Engineer: The target is diaminobutyrate-2-oxoglutarate aminotransferase from Gammaproteobacteria, possibly just one domain of it.

Target sequence: MRLTRVTNIFNQLFTVSENTLLVSGASEPFYKASTKNSKAKIHSRENYLSSALHEIAHWAIAGEKRRQLDDFGYWYEEEGRTLEQQLQFEQVEIKPQAIEWLLSLACNQPFYFSADNLSQEMEASEHFKQAVYRQAVDFLKYGLPYRAENLFKELKKLFRDGHTLSIKELEIQNA

Starting 71-residue minibinder: MFRHLRSPEEVREFARRHAGRARELLAEVPPGSPEARLLEEAIAHYEAGDDAAFVLGLESYTQFLQLLEGR

The predicted pose of the binder on its target:
Amino acid sequence: MRLTRVTNIFNQLFTVSENTLLVSGASEPFYKASTKNSKAKIHSRENYLSSALHEIAHWAIAGEKRRQLDDFGYWYEEEGRTLEQQLQFEQVEIKPQAIEWLLSLACNQPFYFSADNLSQEMEASEHFKQAVYRQAVDFLKYGLPYRAENLFKELKKLFRDGHTLSIKELEIQNA
Amino acid sequence: MFRHLRSPEEVREFARRHAGRARELLAEVPPGSPEARLLEEAIAHYEAGDDAAFVLGLESYTQFLQLLEGR
């Protein structure tokens, strides 16, 4: 299974170096910060590879301080978001979704834009999709953040014989 | 609002697990900074016994960090 292969590579890369494990099977995605007696854990939903890649992408952007706290940082309002809240949500999602897209392509997993980290309650705007695309192009040209770049390279070795992704592959999926 | 904390008991347990970490983080940030103020406010709620307000304060802190990281 692709999820098992991705999980094994993630854990090989990061269990020691980042004190972090990827664990599947949760009913809902969850990040649990490390303690003195346990490694940090990225919990992805059930057996979904897309959930694992989504959580990895957010983890790869998260700075050291954020990684010291359990993740409950999704903005959720009962009446939905105000315009300001929606703009802030989009701002913080551009880089993680660009990373998720590239990791998905590296392991032949379909990528879908998301307006919400927990569920796809509404379709993402064209402005947001274009911002994510531009960010993904920049990451291809200039490199992904360190943790994401390392995983991206190993996924390409495992699933693509080490071949690089072209910008055209992003454009094919951008429908 | 809390996707994994659905009861007062779960909120209390989360707060208990994270109070010490919040204090450690406060010691690592510049005094008087926006980060310090958010953490100080959250910790004050915990010390007053208001676990829900502490958890909301920690959420505000992580949202602040996310905005910085997204720039």

What is the site like?

Analyst: The target offers a mixed surface: charged K65, R66 and D70, hydrophobic L69 and V92, and aromatic F72, Y74 and W75. The binder meets it mainly with its first and third helices and opening loop. Every structure and binding effect here is computed, not measured.

Engineer: Is R3N, in the binder's opening loop, likely to gain or lose affinity?

Analyst: Likely neither; predicted affinity holds. Arginine lies against target Y74, while the shorter asparagine only grazes Y74 and Y76. Binder E59 gains a hydrogen bond to target W75's backbone, which may compensate. The parent sequence stays.

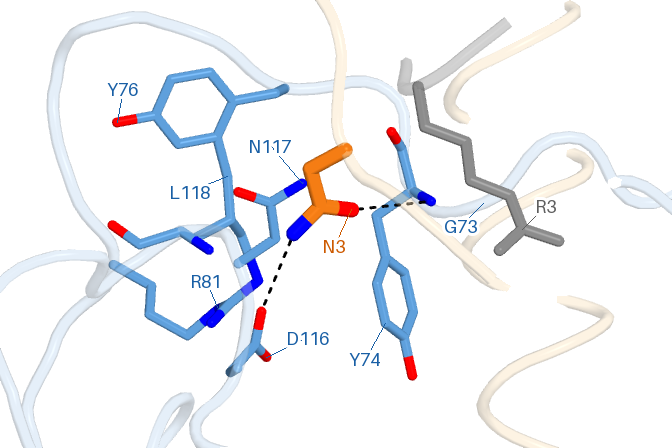
R3N near target Y74 and Y76, with the old binder laid onto the new pose, the old side chain gray, the new one orange and target residues blue. The close-ups each come from a single predicted structure, whose polar contacts are dashed; the text counts only contacts that most of the models share.

Engineer: Does L25Y/Y61F/L67S/G70H, across the first and third helices, make the binder less effective?

Analyst: Yes, it is predicted to bind less well, and is dropped. Y25 keeps leucine's contacts with target K65, Q68 and L69, F61 still meets L69, and Y25 and H70 add hydrogen bonds involving backbone. But small, polar S67 gives up leucine's packing against target W75 and V92, and binder E35 loses its salt bridge to K65. No single swap can be blamed.

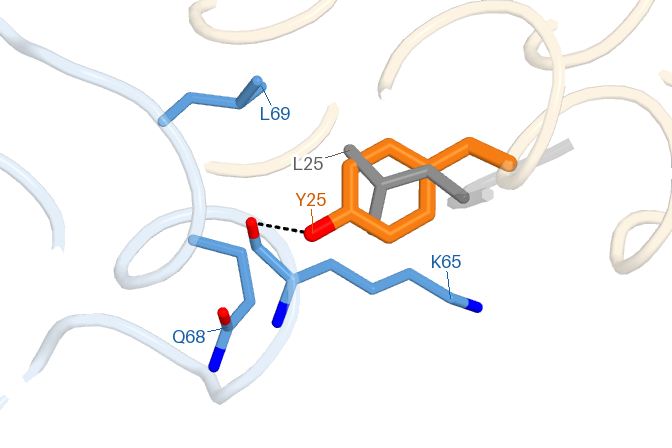
L25Y beside target K65, Q68 and L69.

Engineer: Is E35D, in the second helix, predicted to strengthen or weaken binding?

Analyst: Predicted to weaken it greatly, with no reliable bound arrangement, so it is rejected. Glutamate forms a salt bridge with target K65. Aspartate is a carbon shorter and less suited to helices, so reach or helix stability may suffer, though that one contact hardly explains so large a loss.

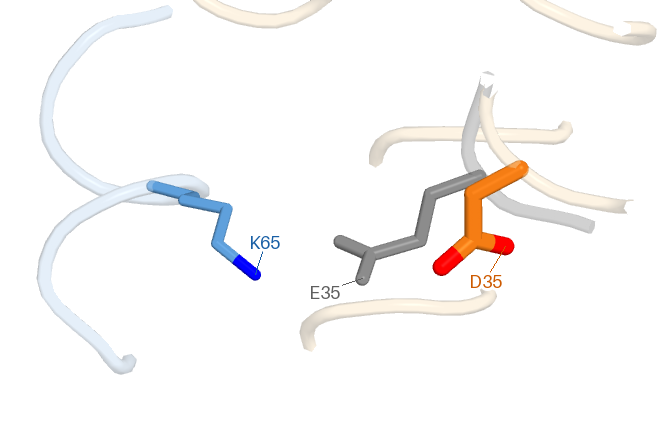
E35D near target K65, with the mutant laid onto the parent's pose.

Engineer: How is affinity likely to change with R6N/F14N/L25I/L58A?

Analyst: It likely falls sharply; no dependable complex emerges and the parent stays. In the first helix, F14 had rested against target D70 and F72, and L25 against K65, Q68 and L69. Loop residue R6 and third-helix L58 had little or no target contact. Shrinking F14 and L58 may cost both interface and internal packing.

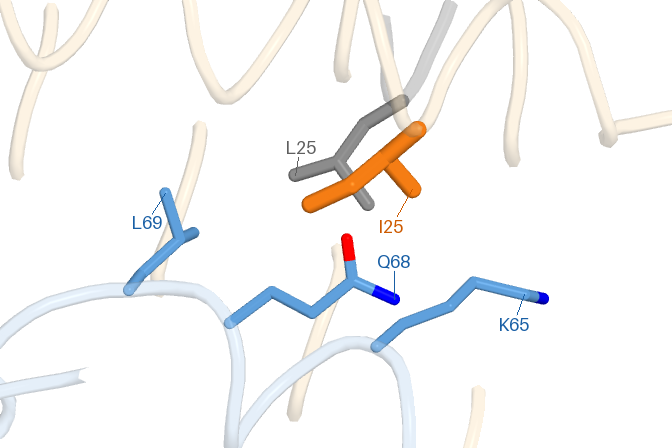
L25I near target K65, Q68 and L69, with the mutant laid onto the parent's pose.

Engineer: Does G70S, at the end of the third helix, reduce the binder's effectiveness?

Analyst: No, predicted binding improves, and this becomes the parent sequence. Glycine only brushes target Q91 and K95, whereas serine nestles against Q91 and V92. A small side chain plausibly fills the gap and steadies the helix end.

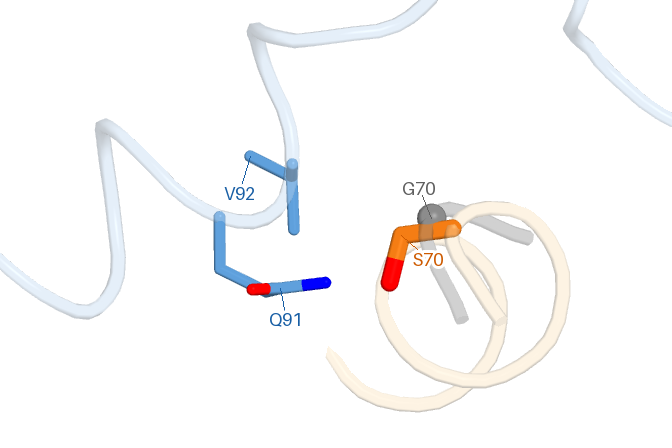
G70S beside target Q91 and V92.

Engineer: Should F2Y/R17H/E28M/E69D strengthen or weaken binding?

Analyst: It is predicted to weaken it greatly, so none of it carries forward. The binder repositions, with loop residue Y2 reaching target G73 and W75. In the first helix, H17 loses arginine's salt bridge to target D70, M28 makes no lasting contact, and H18 loses its hold on L69 and D70. Third-helix D69 preserves glutamate's contacts, including the salt bridge to R66, so I suspect the first helix's loosened grip.

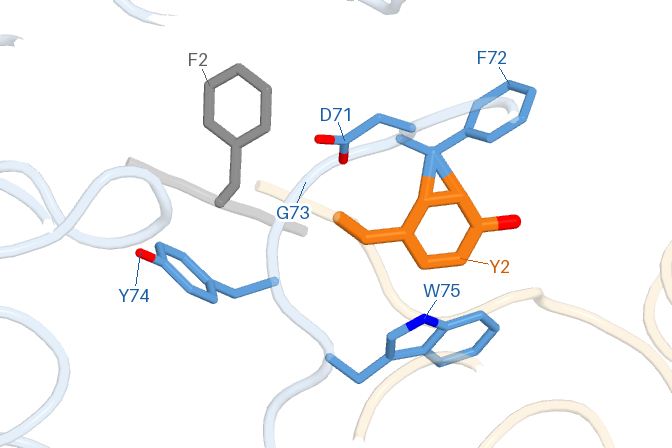
F2Y near target G73 and W75, with the old binder laid onto the new pose.

Engineer: Is F14D/R17Q/E35R/E59K, touching all three helices, likely to gain or lose affinity?

Analyst: Likely to lose a great deal, with no trustworthy binding mode, and it is discarded. It removes the residues bridging to target D70 and K65, and risks putting like charges beside both. F14 had also touched target Y74, and E59 had touched W75. Repulsion is plausible, but the swaps can't be separated.

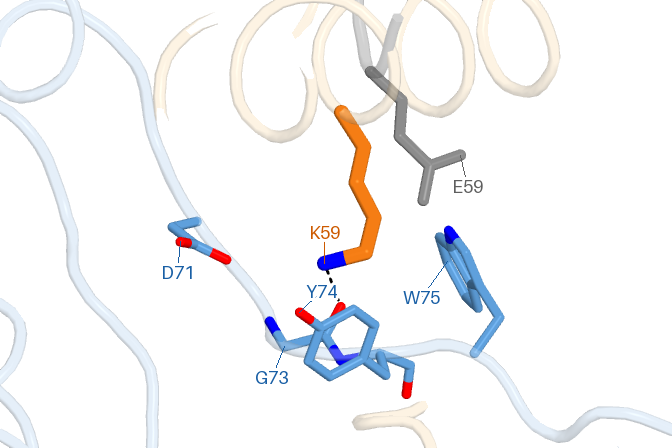
E59K near target Y74 and W75.

Engineer: Does Q66M, in the third helix, make the binder less effective?

Analyst: No, it is predicted to be more effective, and joins S70 in the parent sequence. Both side chains contact target R66 and V92. Nonpolar methionine probably suits valine and the carbon stem of arginine better than a polar amide does.

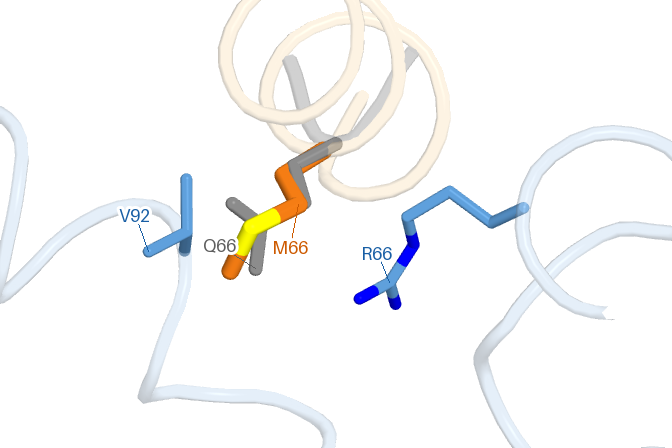
Q66M beside target R66 and V92.

Engineer: What is predicted for R6K/F14I/H18M/R71Q, in the first helix and terminal loops?

Analyst: Binding is predicted to stay about the same, so the parent stands. K6 loses a salt bridge to target E28, and I14 trades D70 and W75 for F72. M18 still covers target L69 and D70 without histidine's hydrogen bond, and Q71 loses the backbone link to K95. Those polar contacts may be dispensable, or offset by binder R17's new contact with target K32.

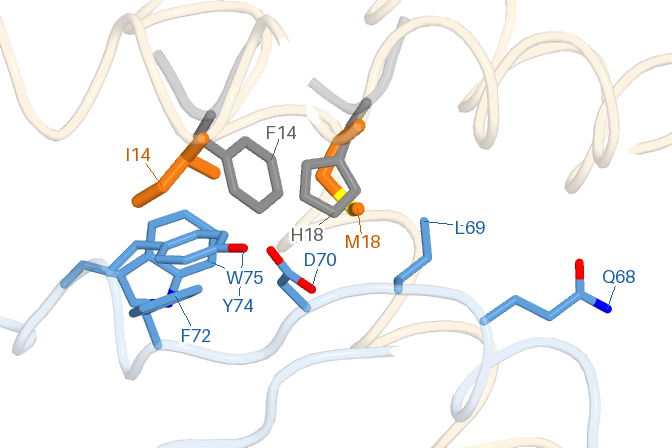
H18M and F14I near target L69, D70, F72 and W75.

Engineer: Is F14Y alone likely to raise or lower affinity?

Analyst: Neither; predicted affinity holds, and the swap isn't adopted here. The first-helix ring stays against target D70 and exchanges W75 for F72. The added hydroxyl seems tolerated without contributing much.

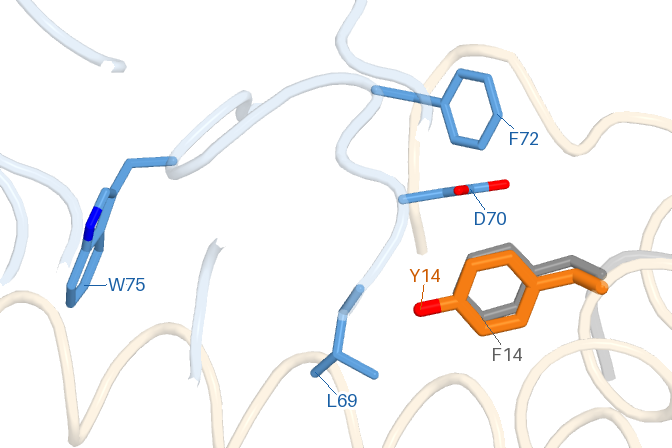
F14Y near target D70, F72 and W75.

Engineer: Does E69R, in the third helix, make the binder less effective?

Analyst: Yes, far less in the prediction, which finds no credible docking, so E69 stays. Glutamate lies against target A62 and R66, hydrogen-bonds to G63's backbone and forms a salt bridge with R66. Arginine would presumably turn that attraction into repulsion.

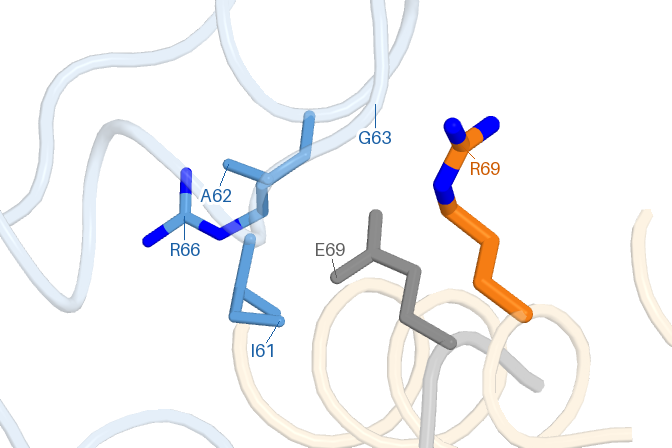
E69R near target A62, G63 and R66.

Engineer: Is L5P/F14Y/R21T/Y61F predicted to strengthen or weaken binding?

Analyst: Predicted to strengthen it, making this the parent sequence. The binder settles differently. Loop residue P5 drops leucine's contacts with target Y74, W75 and E77. First-helix T21 loses arginine's hydrogen bonds to the backbone of S34 and Q68 but fits against Q68 and L69. Y14 keeps target D70, and third-helix F61 keeps L69.

Binder R17 and H18 gain hydrogen bonds to target A33's backbone and D70, respectively. Perhaps compact threonine lets the helix seat better, but no swap earns individual credit. E35's salt bridge to K65 disappears, so it is apparently not essential.

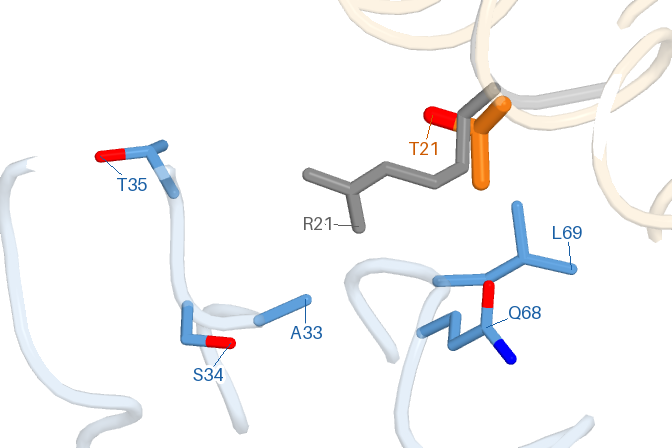
R21T near target S34, Q68 and L69.

Engineer: Is L65Y, in the third helix, likely to gain or lose affinity?

Analyst: Likely neither in the prediction, so leucine stays. Both residues lie against target K65 and R66. Their long side chains seem to accommodate a ring without rewarding it.

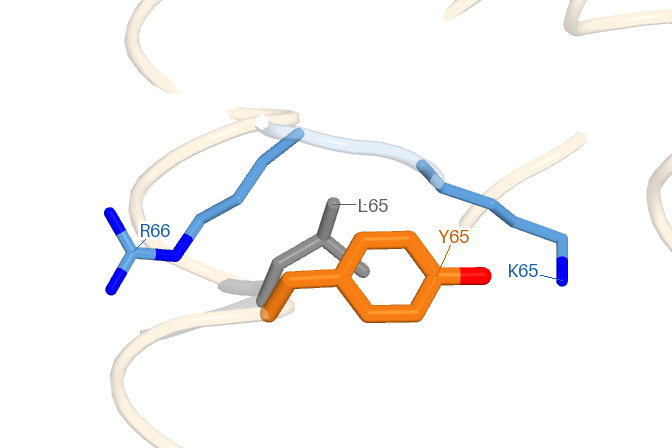
L65Y beside target K65 and R66.

Engineer: Does F2Y/L25K/E28Q/L67I render the binder less effective?

Analyst: Yes, predicted binding is much weaker, and the mutant is set aside. Loop residue Y2 moves to target N117, losing backbone hydrogen bonds with G73 and Y74. In the first helix, K25 gains the hydrogen bond to target Q68 that Q28 loses, but leaves L69 and brings a positive charge beside K65. Third-helix I67 keeps target Q88 but loses V92. Lost hydrophobic contact may contribute.

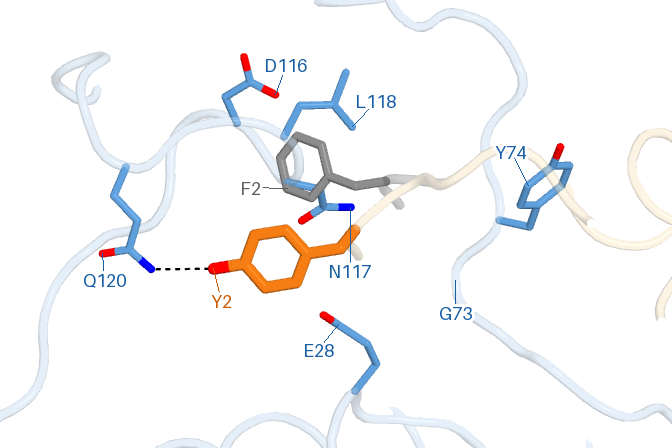
F2Y near target G73, Y74 and N117.

Engineer: Should H4F/Q63N/L67M/E69K strengthen or weaken binding?

Analyst: It is predicted to weaken it greatly, leaving the parent unchanged. Loop residue F4 loosens histidine's contact with target Y74. In the third helix, position 63 remains peripheral, and M67 keeps target V92 but loses Q88. K69 loses A62, G63 and the R66 salt bridge, while binder M66 and S70 let go of R66 and Q91. Charge reversal is the likeliest cause, given E69R alone.

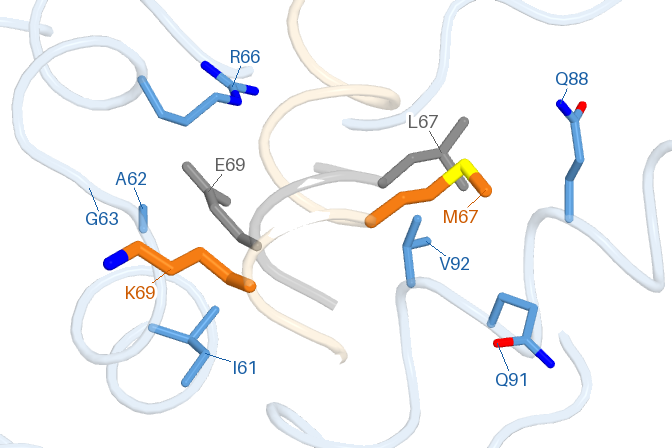
E69K and L67M near target A62, G63, R66, Q88 and V92.

Engineer: Which design comes out best overall?

Analyst: The one carrying L5P/F14Y/R21T/Y61F/Q66M/G70S, with a confidently modelled interface and far better predicted binding than the start.

Final sequence: MFRHPRSPEEVREYARRHAGTARELLAEVPPGSPEARLLEEAIAHYEAGDDAAFVLGLESFTQFLMLLESR

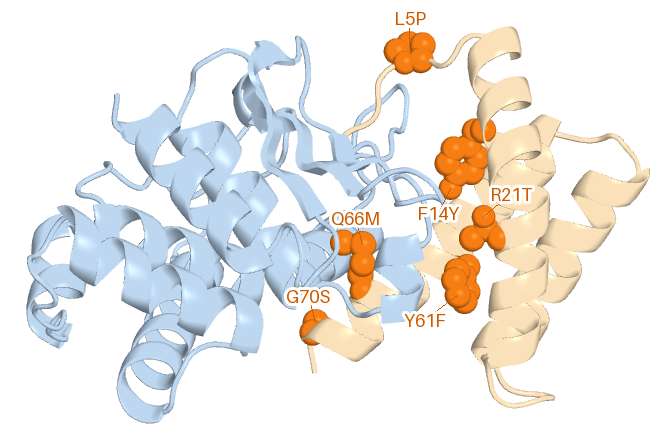
The whole final complex, with the target pale blue, the binder pale orange and side chains that differ from the start as orange spheres.

Engineer: So what does this target want from a binder?

Analyst: On the third helix, the predictions favor an acid at 69 facing target R66, methionine at 66 against R66 and V92, and serine at 70 against Q91 and V92. Single swaps support each of these. Leucine at 67 also covers V92, while 65 accepts leucine or tyrosine.

On the first helix, they favor R17 and H18 engaging target D70, a hydrophobic or aromatic residue at 14, and T21 and L25 around target L69, alongside third-helix F61. That evidence is less certain, since it comes mostly from combined swaps.

They disfavor a positive charge at binder position 69 and shortening E35 to aspartate. More tentatively, they argue against small polar residues at 14 or 67, lysine at 25, and giving up R17.